# A nanobody against a bacterial DUF465 protein

This site asks a binder to handle two kinds of chemistry side by side. One helix presents glutamates, whose carboxylates are costly to bury without polar partners. The other offers leucines and alanines, then runs into an acidic tail. The target is a bacterial DUF465 domain-containing protein, and the binder is a nanobody (VHH).

Target sequence: MMRPEYDRLLTPGFRASVDQHTDPELLEEELHTLRQSLRSSQSGFDRQVLVTKMQYIHDRLAQLAADAGEEEA

Starting nanobody: QVQLVESGGGLVQAGGSLRLSCAASGYTSSLDFMGWYRQAPGKERELVAGIFAHLGTTYYADSVKGRFTISRDNAKNTVYLQMNSLKPEDTAVYYCAAKDFRRGGYTYWGQGTQVTVSS

Computed backbone of the complex, before any changes:
């Protein structure tokens, strides 16, 4: 993760919780929840935090898709 | 247990379009992700685009964003890669892949389909 807003806008606890996920289904569910929160948010700062959380989770999903997980034949 | 069949590759002029298809059969309910990887001669295989099964979240490599679109036909366990504005550097063997994250991210691979983009 190389985006500076991750350190500025996301707590270490949030980042750690996402980094520990290995289940894409749970990560997609969290994205859905954040999307709903974004629809109801009124604060520009709160909206920026929500979008940053969603990007962080999207980056984690990309990492899971890219990681080798099969045994080599 | 899962078989993947790619189709749609071929020769095309730069600026042209191709549409790849990948049909999955077997125990497909366990697949969490389907996507496309490509490998050009002398290069490492790279993830190009993919789609997660649960809610349909998509991924695109930076090199193809805005030009390639992945989609899924839920009823047929088939994914499509629409490739527009093709460049010679897109030339590669394209492999369909599917992942089962309950099996540690085990990946099933197709046999590959050649895409060649000429000037």
């Amino acid at each position: 993760m190389m985006r500076p807003e991750y350190d500025r806008l996301l707590t270490p606890g949030f980042r750690a919780s996402v980094d520990q996920h290995t289940d894409p289904e749970l990560l997609e569910e969290e994205l859905h929840t954040l999307r709903q929160s974004l629809r109801s948010s009124q604060s520009g700062f709160d909206r920026q935090v929500l979008v940053t959380k969603m990007q962080y989770i999207h980056d984690r999903l990309a990492q899971l898709a890219a990681d080798a997980g099969e045994e080599e034949a | 247990q899962v078989q993947l069949v790619e189709s749609g590759g071929g020769l095309v002029q730069a600026g042209g379009s191709l549409r790849l298809s990948c049909a999955a059969s077997g125990y497909t309910s366990s697949l969490d992700f389907m996507g496309w990887y490509r490998q050009a001669p002398g290069k490492e295989r790279e993830l190009v685009a993919g789609i997660f099964a649960h809610l349909g979240t998509t991924y695109y490599a930076d090199s193809v964003k805005g030009r390639f679109t992945i989609s899924r036909d839920n009823a047929k366990n088939t994914v499509y890669l629409q490739m527009n504005s093709l460049k010679p550097e897109d030339t590669a063997v394209y492999y369909c892949a599917a992942k089962d994250f309950r099996r540690g991210g085990y990946t099933y691979w197709g046999q590959g389909t050649q895409v060649t983009v000429s000037s």

Numbering is sequential along each chain and follows no antibody scheme. Nothing here is measured: structures and binding effects are computational predictions.

In the starting model, the binder's CDR2 loop wraps around target E28, hydrogen bonding to it through the backbone of residues 54 to 57. Binder F33, Y37 and L47 surround target A65, and CDR3 reaches toward the end of that helix. Each variant is built on the best design so far and compared with it. Mutations always refer to the binder.

## CDR2 and CDR3 across the helices

For F52L, predicted binding deteriorates sharply. The original phenylalanine spans target P24, E28 and L61, linking the two helices, while the variant has no reliable docked structure. Leucine is also hydrophobic, but probably lacks the reach and flat face to cover all three.

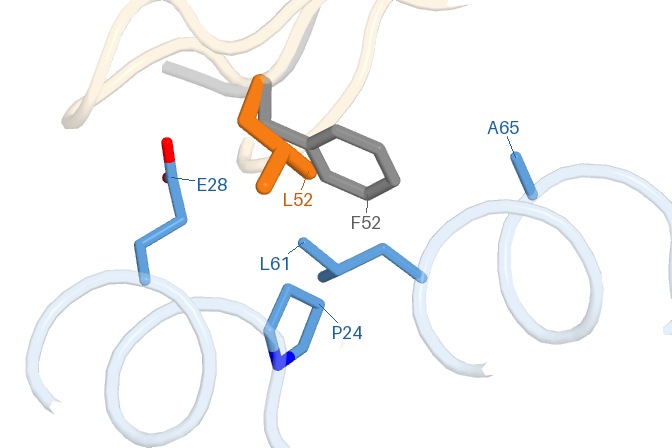
F52L overlaid on the earlier pose near target P24, E28, L61 and A65, with the old side chain gray, the new one orange and target residues blue. Throughout, dashed lines are the polar contacts of just the one model drawn; a bond that most other predictions lack is treated as absent in the text.

With F33Y/F101Y/G104W/Y106L, affinity is expected to fall steeply. Before the change, binder F33 rests on target A65, F101 on target P24 and L64, and Y106 on target E70, while G104 only grazes target G69. The model cannot place the variant with confidence. Hydroxyls added at nonpolar contacts could be costly, but the four effects cannot be separated.

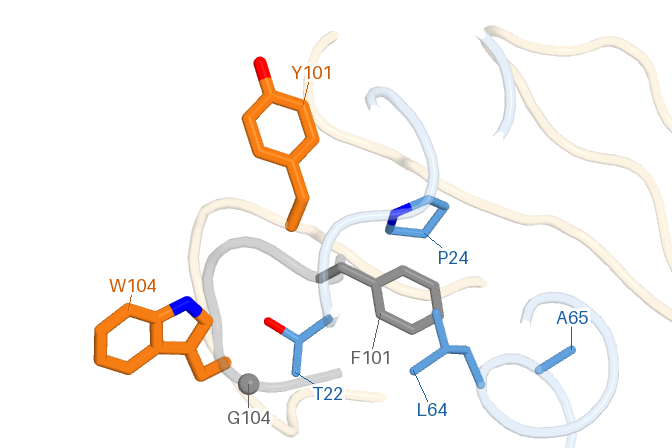
G104W and F101Y on the earlier pose, with target T22, P24, L64 and A65.

Our model estimates that F52W/G104P greatly diminishes binding, and it finds no dependable complex. Tryptophan may be too large for the space between target P24 and L61, or proline may restrict a CDR3 backbone that glycine leaves flexible.

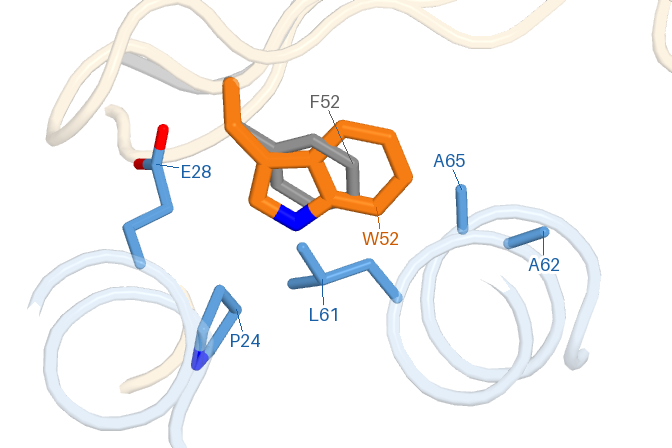
F52W on the earlier pose, with target P24, E28, L61, A62 and A65.

A53F/G105N weakens predicted affinity severely. Binder A53 only brushes target E28, as G105 does target G69, and the variant's placement is uncertain. Such slight contacts do not explain the loss, though both small residues may help shape their loops.

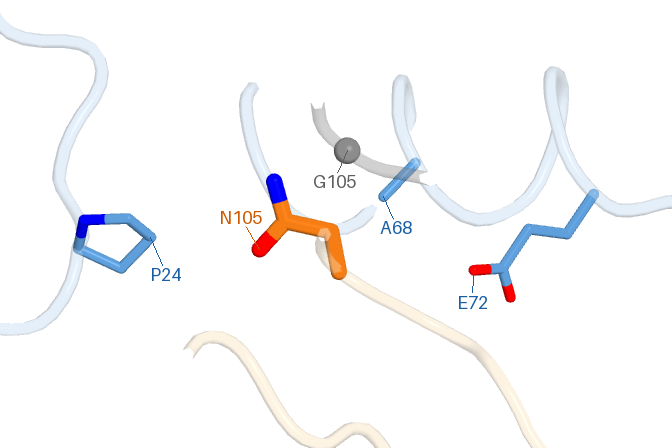
G105N with target P24, A68 and E72.

For L55I/G56S, predicted binding is far poorer, with no trustworthy docking. Both original residues hydrogen bond to target E28 through their backbone, and L55 also lies against target E28 and E29. A beta-branched residue and the loss of glycine could each distort this turn.

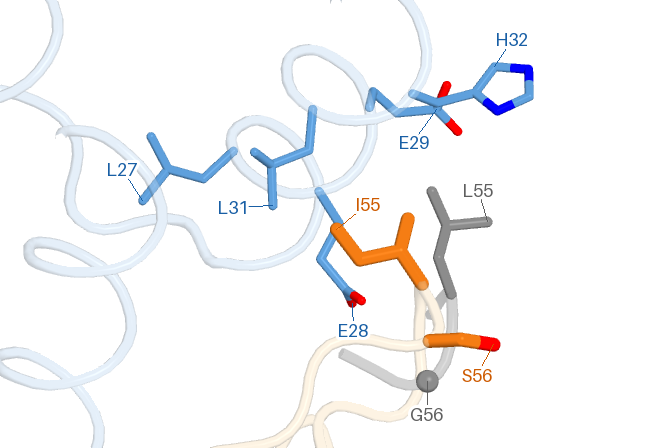
L55I and G56S on the earlier pose, with target L27, E28, E29, L31 and H32.

With F101Y alone, affinity is expected to drop heavily, and the binding mode becomes uncertain. The only addition is a hydroxyl on the ring that covers target P24 and L64. This nonpolar patch may offer it neither room nor a partner.

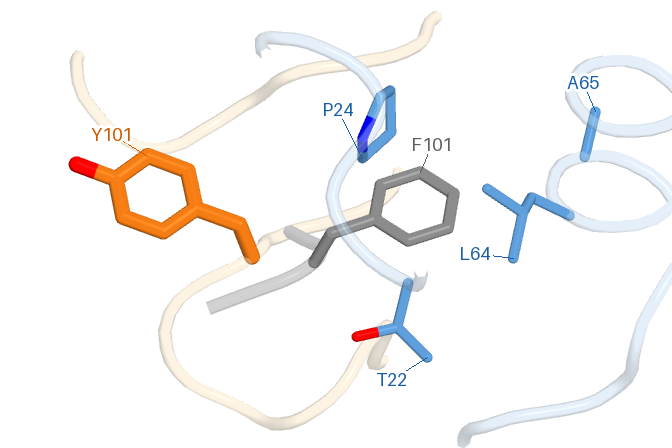
F101Y on the earlier pose, with target T22, P24, L64 and A65.

Our model estimates that Y59W/G104D/G105A/Y106P greatly reduces binding, leaving no credible pose. The mutations enlarge the ring on target A62, remove the ring on target E70 and replace two CDR3 glycines. The aspartate also brings negative charge toward the acidic tail. Any of these could contribute.

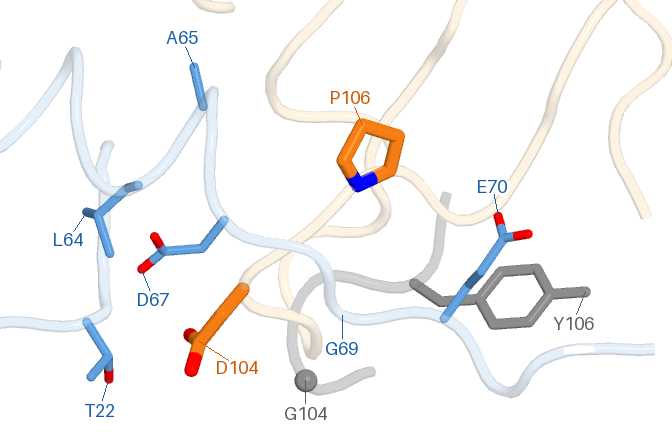
G104D and Y106P on the earlier pose, with target T22, L64, A65, D67, G69 and E70.

L55H weakens predicted affinity by a wide margin. Leucine lies along target E28 and E29, whereas the histidine variant cannot be docked reliably. A rigid, mostly neutral ring may fit there less well than an aliphatic chain.

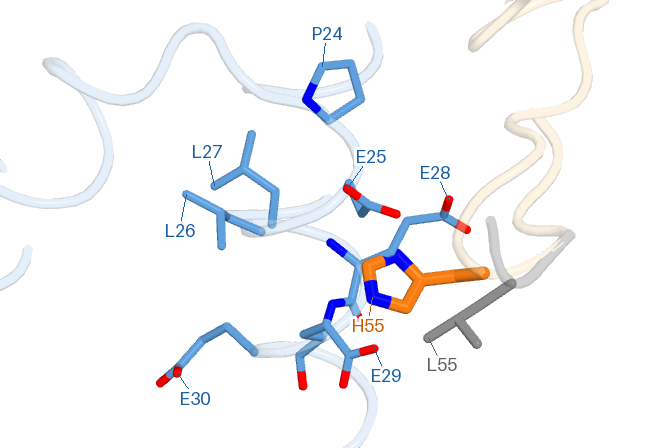
L55H on the earlier pose, with target residues P24 through E30.

For F101V, predicted binding declines steeply, again without a dependable structure. Valine keeps the position nonpolar but is probably too short to bridge target P24 and L64. Together with F101Y, this suggests that both size and polarity matter here.

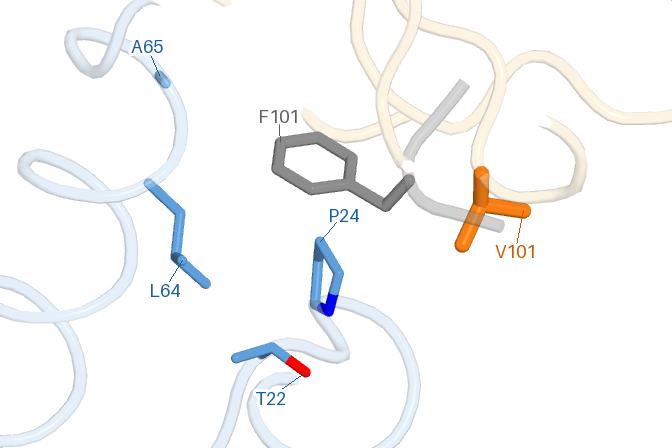
F101V on the earlier pose, with target T22, P24, L64 and A65.

## The helix end and the flank of CDR2

With K99I, affinity is expected to increase. Lysine lies against target A65 and hydrogen bonds to the backbone of target D67. Isoleucine gives up that bond and contacts both A65 and A68. Binder Y37 and W109 also settle on target G69, and binder T107 bonds to the A68 backbone. Replacing a charge that has no salt bridge may let this helix end sit closer. The mutation is carried forward.

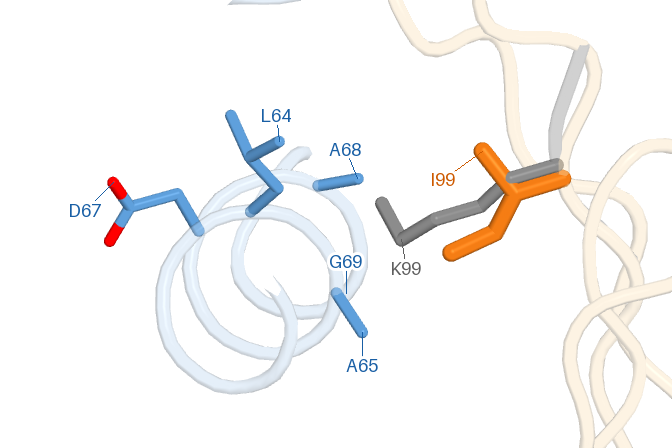
K99I with target L64, A65, D67, A68 and G69.

Our model estimates that T57R greatly diminishes binding. Threonine contacts target E28 and hydrogen bonds to it through both backbone and hydroxyl, while the arginine variant yields no convincing complex. Despite its complementary charge, arginine is probably too long to replace that short-range bond.

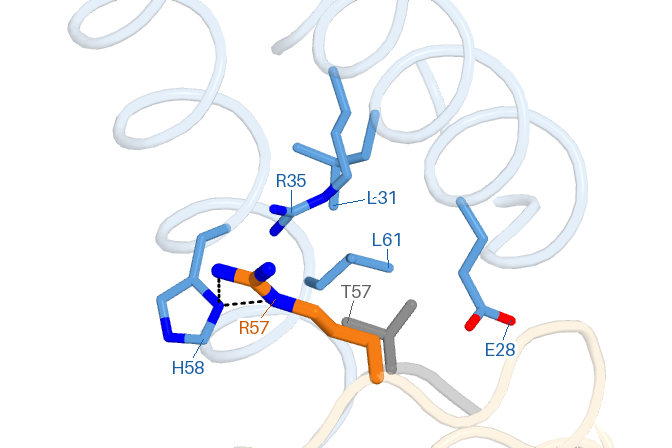
T57R with target E28, L31, R35, H58 and L61.

Y59H/Y106K improves predicted affinity. Binder Y59, which by now touches target H58 and A62, gives way to a histidine that touches only A62. Position 106 has no persistent contact before or after, and binder I99 loses its contact with target A65. These contacts do not explain the gain, although lysine could help through long-range attraction to the acidic target. Both mutations are kept.

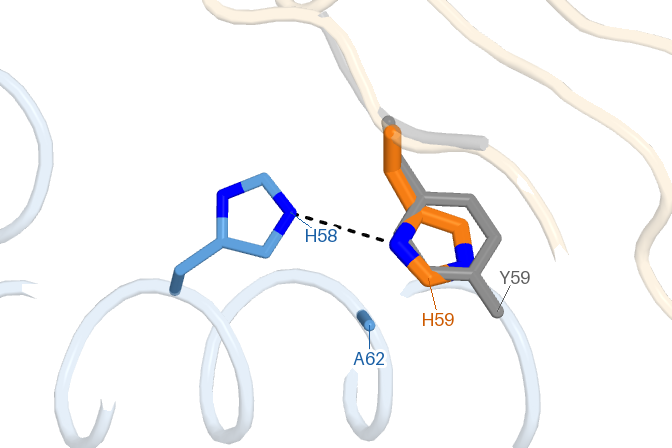
Y59H with target H58 and A62.

For D32Q/G56D/T57Y/G104Q, predicted binding deteriorates sharply. Binder positions 56 and 57 lose their hydrogen bonds to target E28, and the tyrosine instead contacts target H58 and L61, bonding to the H58 backbone. Binder F52 loses target P24 and E28, and binder H54 no longer rests on target E25. Neither glutamine makes a firm contact. New contacts appear, including binder L47 with target A66, but they apparently cannot repay the weakened hold on E28.

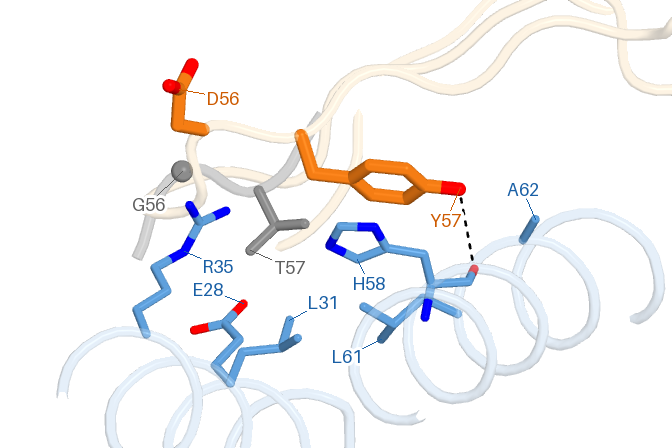
T57Y and G56D with target E28, L31, R35, H58, L61 and A62.

With D32I/T57S/F101L/T107I, affinity is expected to fall a long way, and no reliable pose emerges. Binder D32 only skims target P24. Serine keeps the hydroxyl facing target E28 but drops a methyl, leucine replaces the ring on target P24 and L64, and isoleucine removes the hydroxyl that bonds to the target A68 backbone. The loss cannot be assigned to any one mutation.

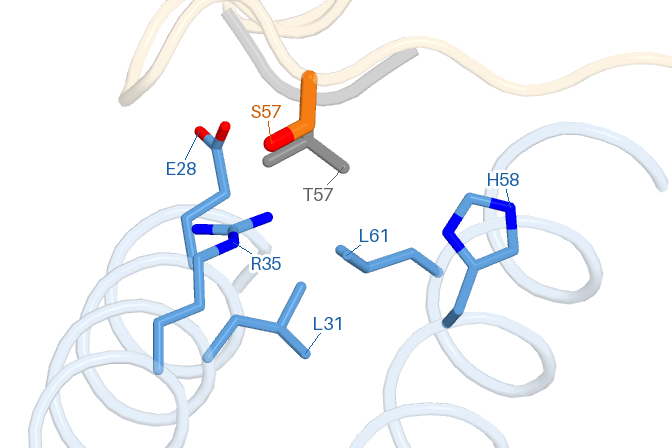
T57S on the earlier pose, with target E28, L31, R35, H58 and L61.

## Binder positions 55 and 99 and their surroundings

Our model estimates that the reversion I99K greatly diminishes binding. Isoleucine's contact with target A68 is exchanged for lysine's earlier contact with A65 and bond to the D67 backbone. Binder Y37 loses target G69. The lysine again has no salt bridge to offset the likely cost of placing its charge at the interface.

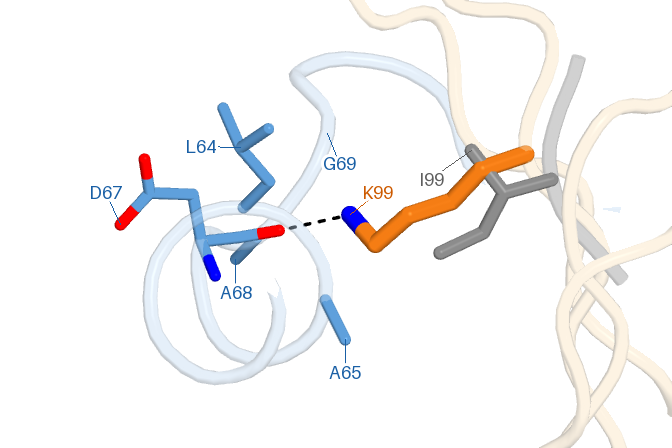
I99K with target L64, A65, D67, A68 and G69.

L55R/I99K weakens predicted affinity severely. Like the leucine, arginine contacts target E28 and H32 and keeps the backbone bond to E28, but it turns the E29 contact into a salt bridge. Lysine touches target A65 and A68 and bonds to the A65 backbone, and binder Y37 again loses target G69. Since I99K alone is similarly costly, the new salt bridge seems insufficient to compensate.

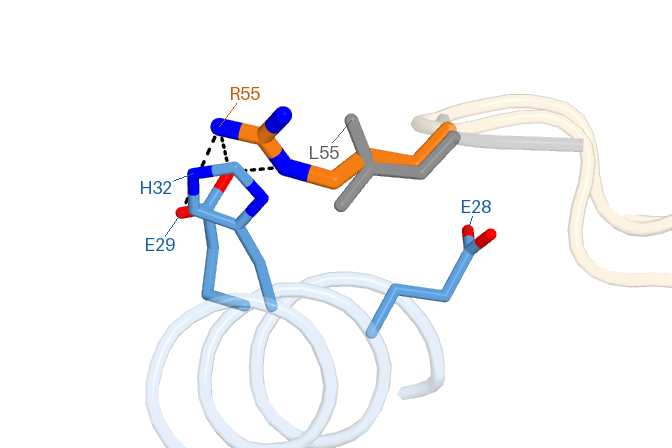
L55R with target E28, E29 and H32.

For L31I/D32G/L55R/I99K, predicted binding improves. Binder R55 forms the salt bridge with target E29 and adds a hydrogen bond to target H32. Binder K99 rests on target A68 and now forms a salt bridge with target E71, while binder T107 and W109 gain hydrogen bonds to that same residue.

Only the two CDR1 mutations distinguish this variant from the previous one, yet neither I31 nor G32 has a lasting target contact. Their effect is presumably indirect, perhaps through loop shape or the removal of a negative charge, and their shares are unknown. All four mutations are carried forward.

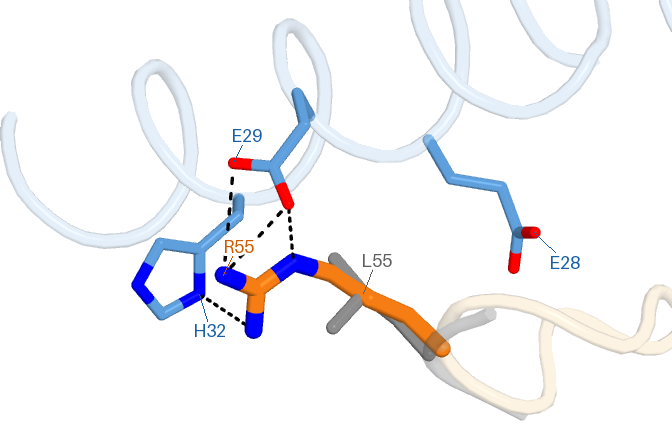
L55R with target E28, E29 and H32.

With R55H/K99R/F101I/T107H, affinity is expected to decrease sharply, and the complex cannot be modelled with confidence. The mutations replace the binder's partners for target E29 and H32, for P24 and L64, and for A68 and E71. Other substitutions at 101, and histidine at 55, fare badly alone, so both positions are suspects, but neither is isolated here.

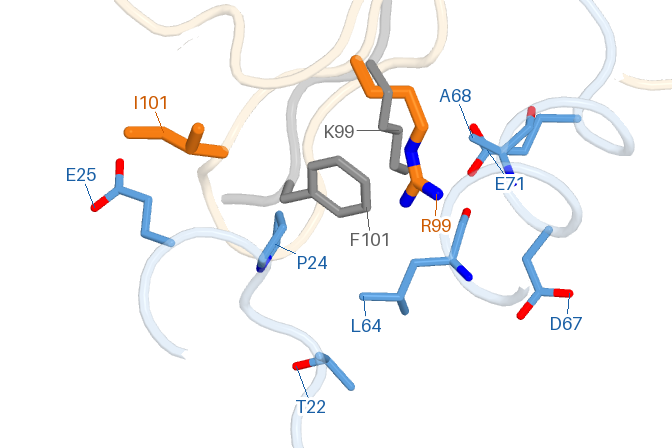
K99R and F101I on the earlier pose, with target T22, P24, E25, L64, D67, A68 and E71.

## The assembled interface

The best design overall carries L31I/D32G/L55R/Y59H/Y106K, with position 99 back at its original lysine. It is predicted to bind far better than the starting nanobody, and its interface is modelled with confidence.

Final nanobody: QVQLVESGGGLVQAGGSLRLSCAASGYTSSIGFMGWYRQAPGKERELVAGIFAHRGTTHYADSVKGRFTISRDNAKNTVYLQMNSLKPEDTAVYYCAAKDFRRGGKTYWGQGTQVTVSS

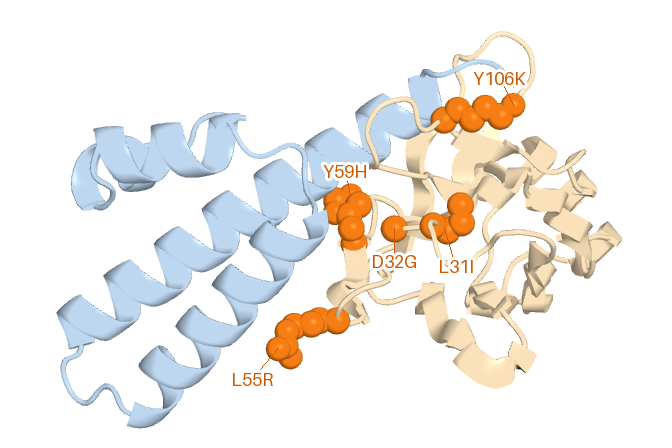
The whole final complex, with the target pale blue, the binder pale orange and side chains that differ from the start shown as orange spheres.

## What the target wants

The predictions favor a CDR2 turn that holds target E28 through the backbone of binder residues 54 to 57, with glycine retained at 56 and threonine at 57. Beside it, binder H54 meets target E25 and E29. Position 55 accommodates leucine, or arginine paired with target E29 when the CDR1 mutations are present.

They also favor phenylalanine at binder 52 and 101, covering target P24, L61 and L64, with binder F33, Y37 and L47 around target A65. At binder 99, isoleucine is preferred unless lysine can pair with target E71. That pairing appears only alongside L31I/D32G, with binder T107 and W109 also holding the tail.

The changes to avoid, by these predictions, are smaller side chains at 52 or 101, a hydroxyl at 101, histidine at 55 and bulk at 57. Every variant that replaces the glycine at 56, 104 or 105 also fares poorly, though always in combination with other mutations. Even on this acidic target, positive charge at the interface appears useful only where it fits and can reach a carboxylate.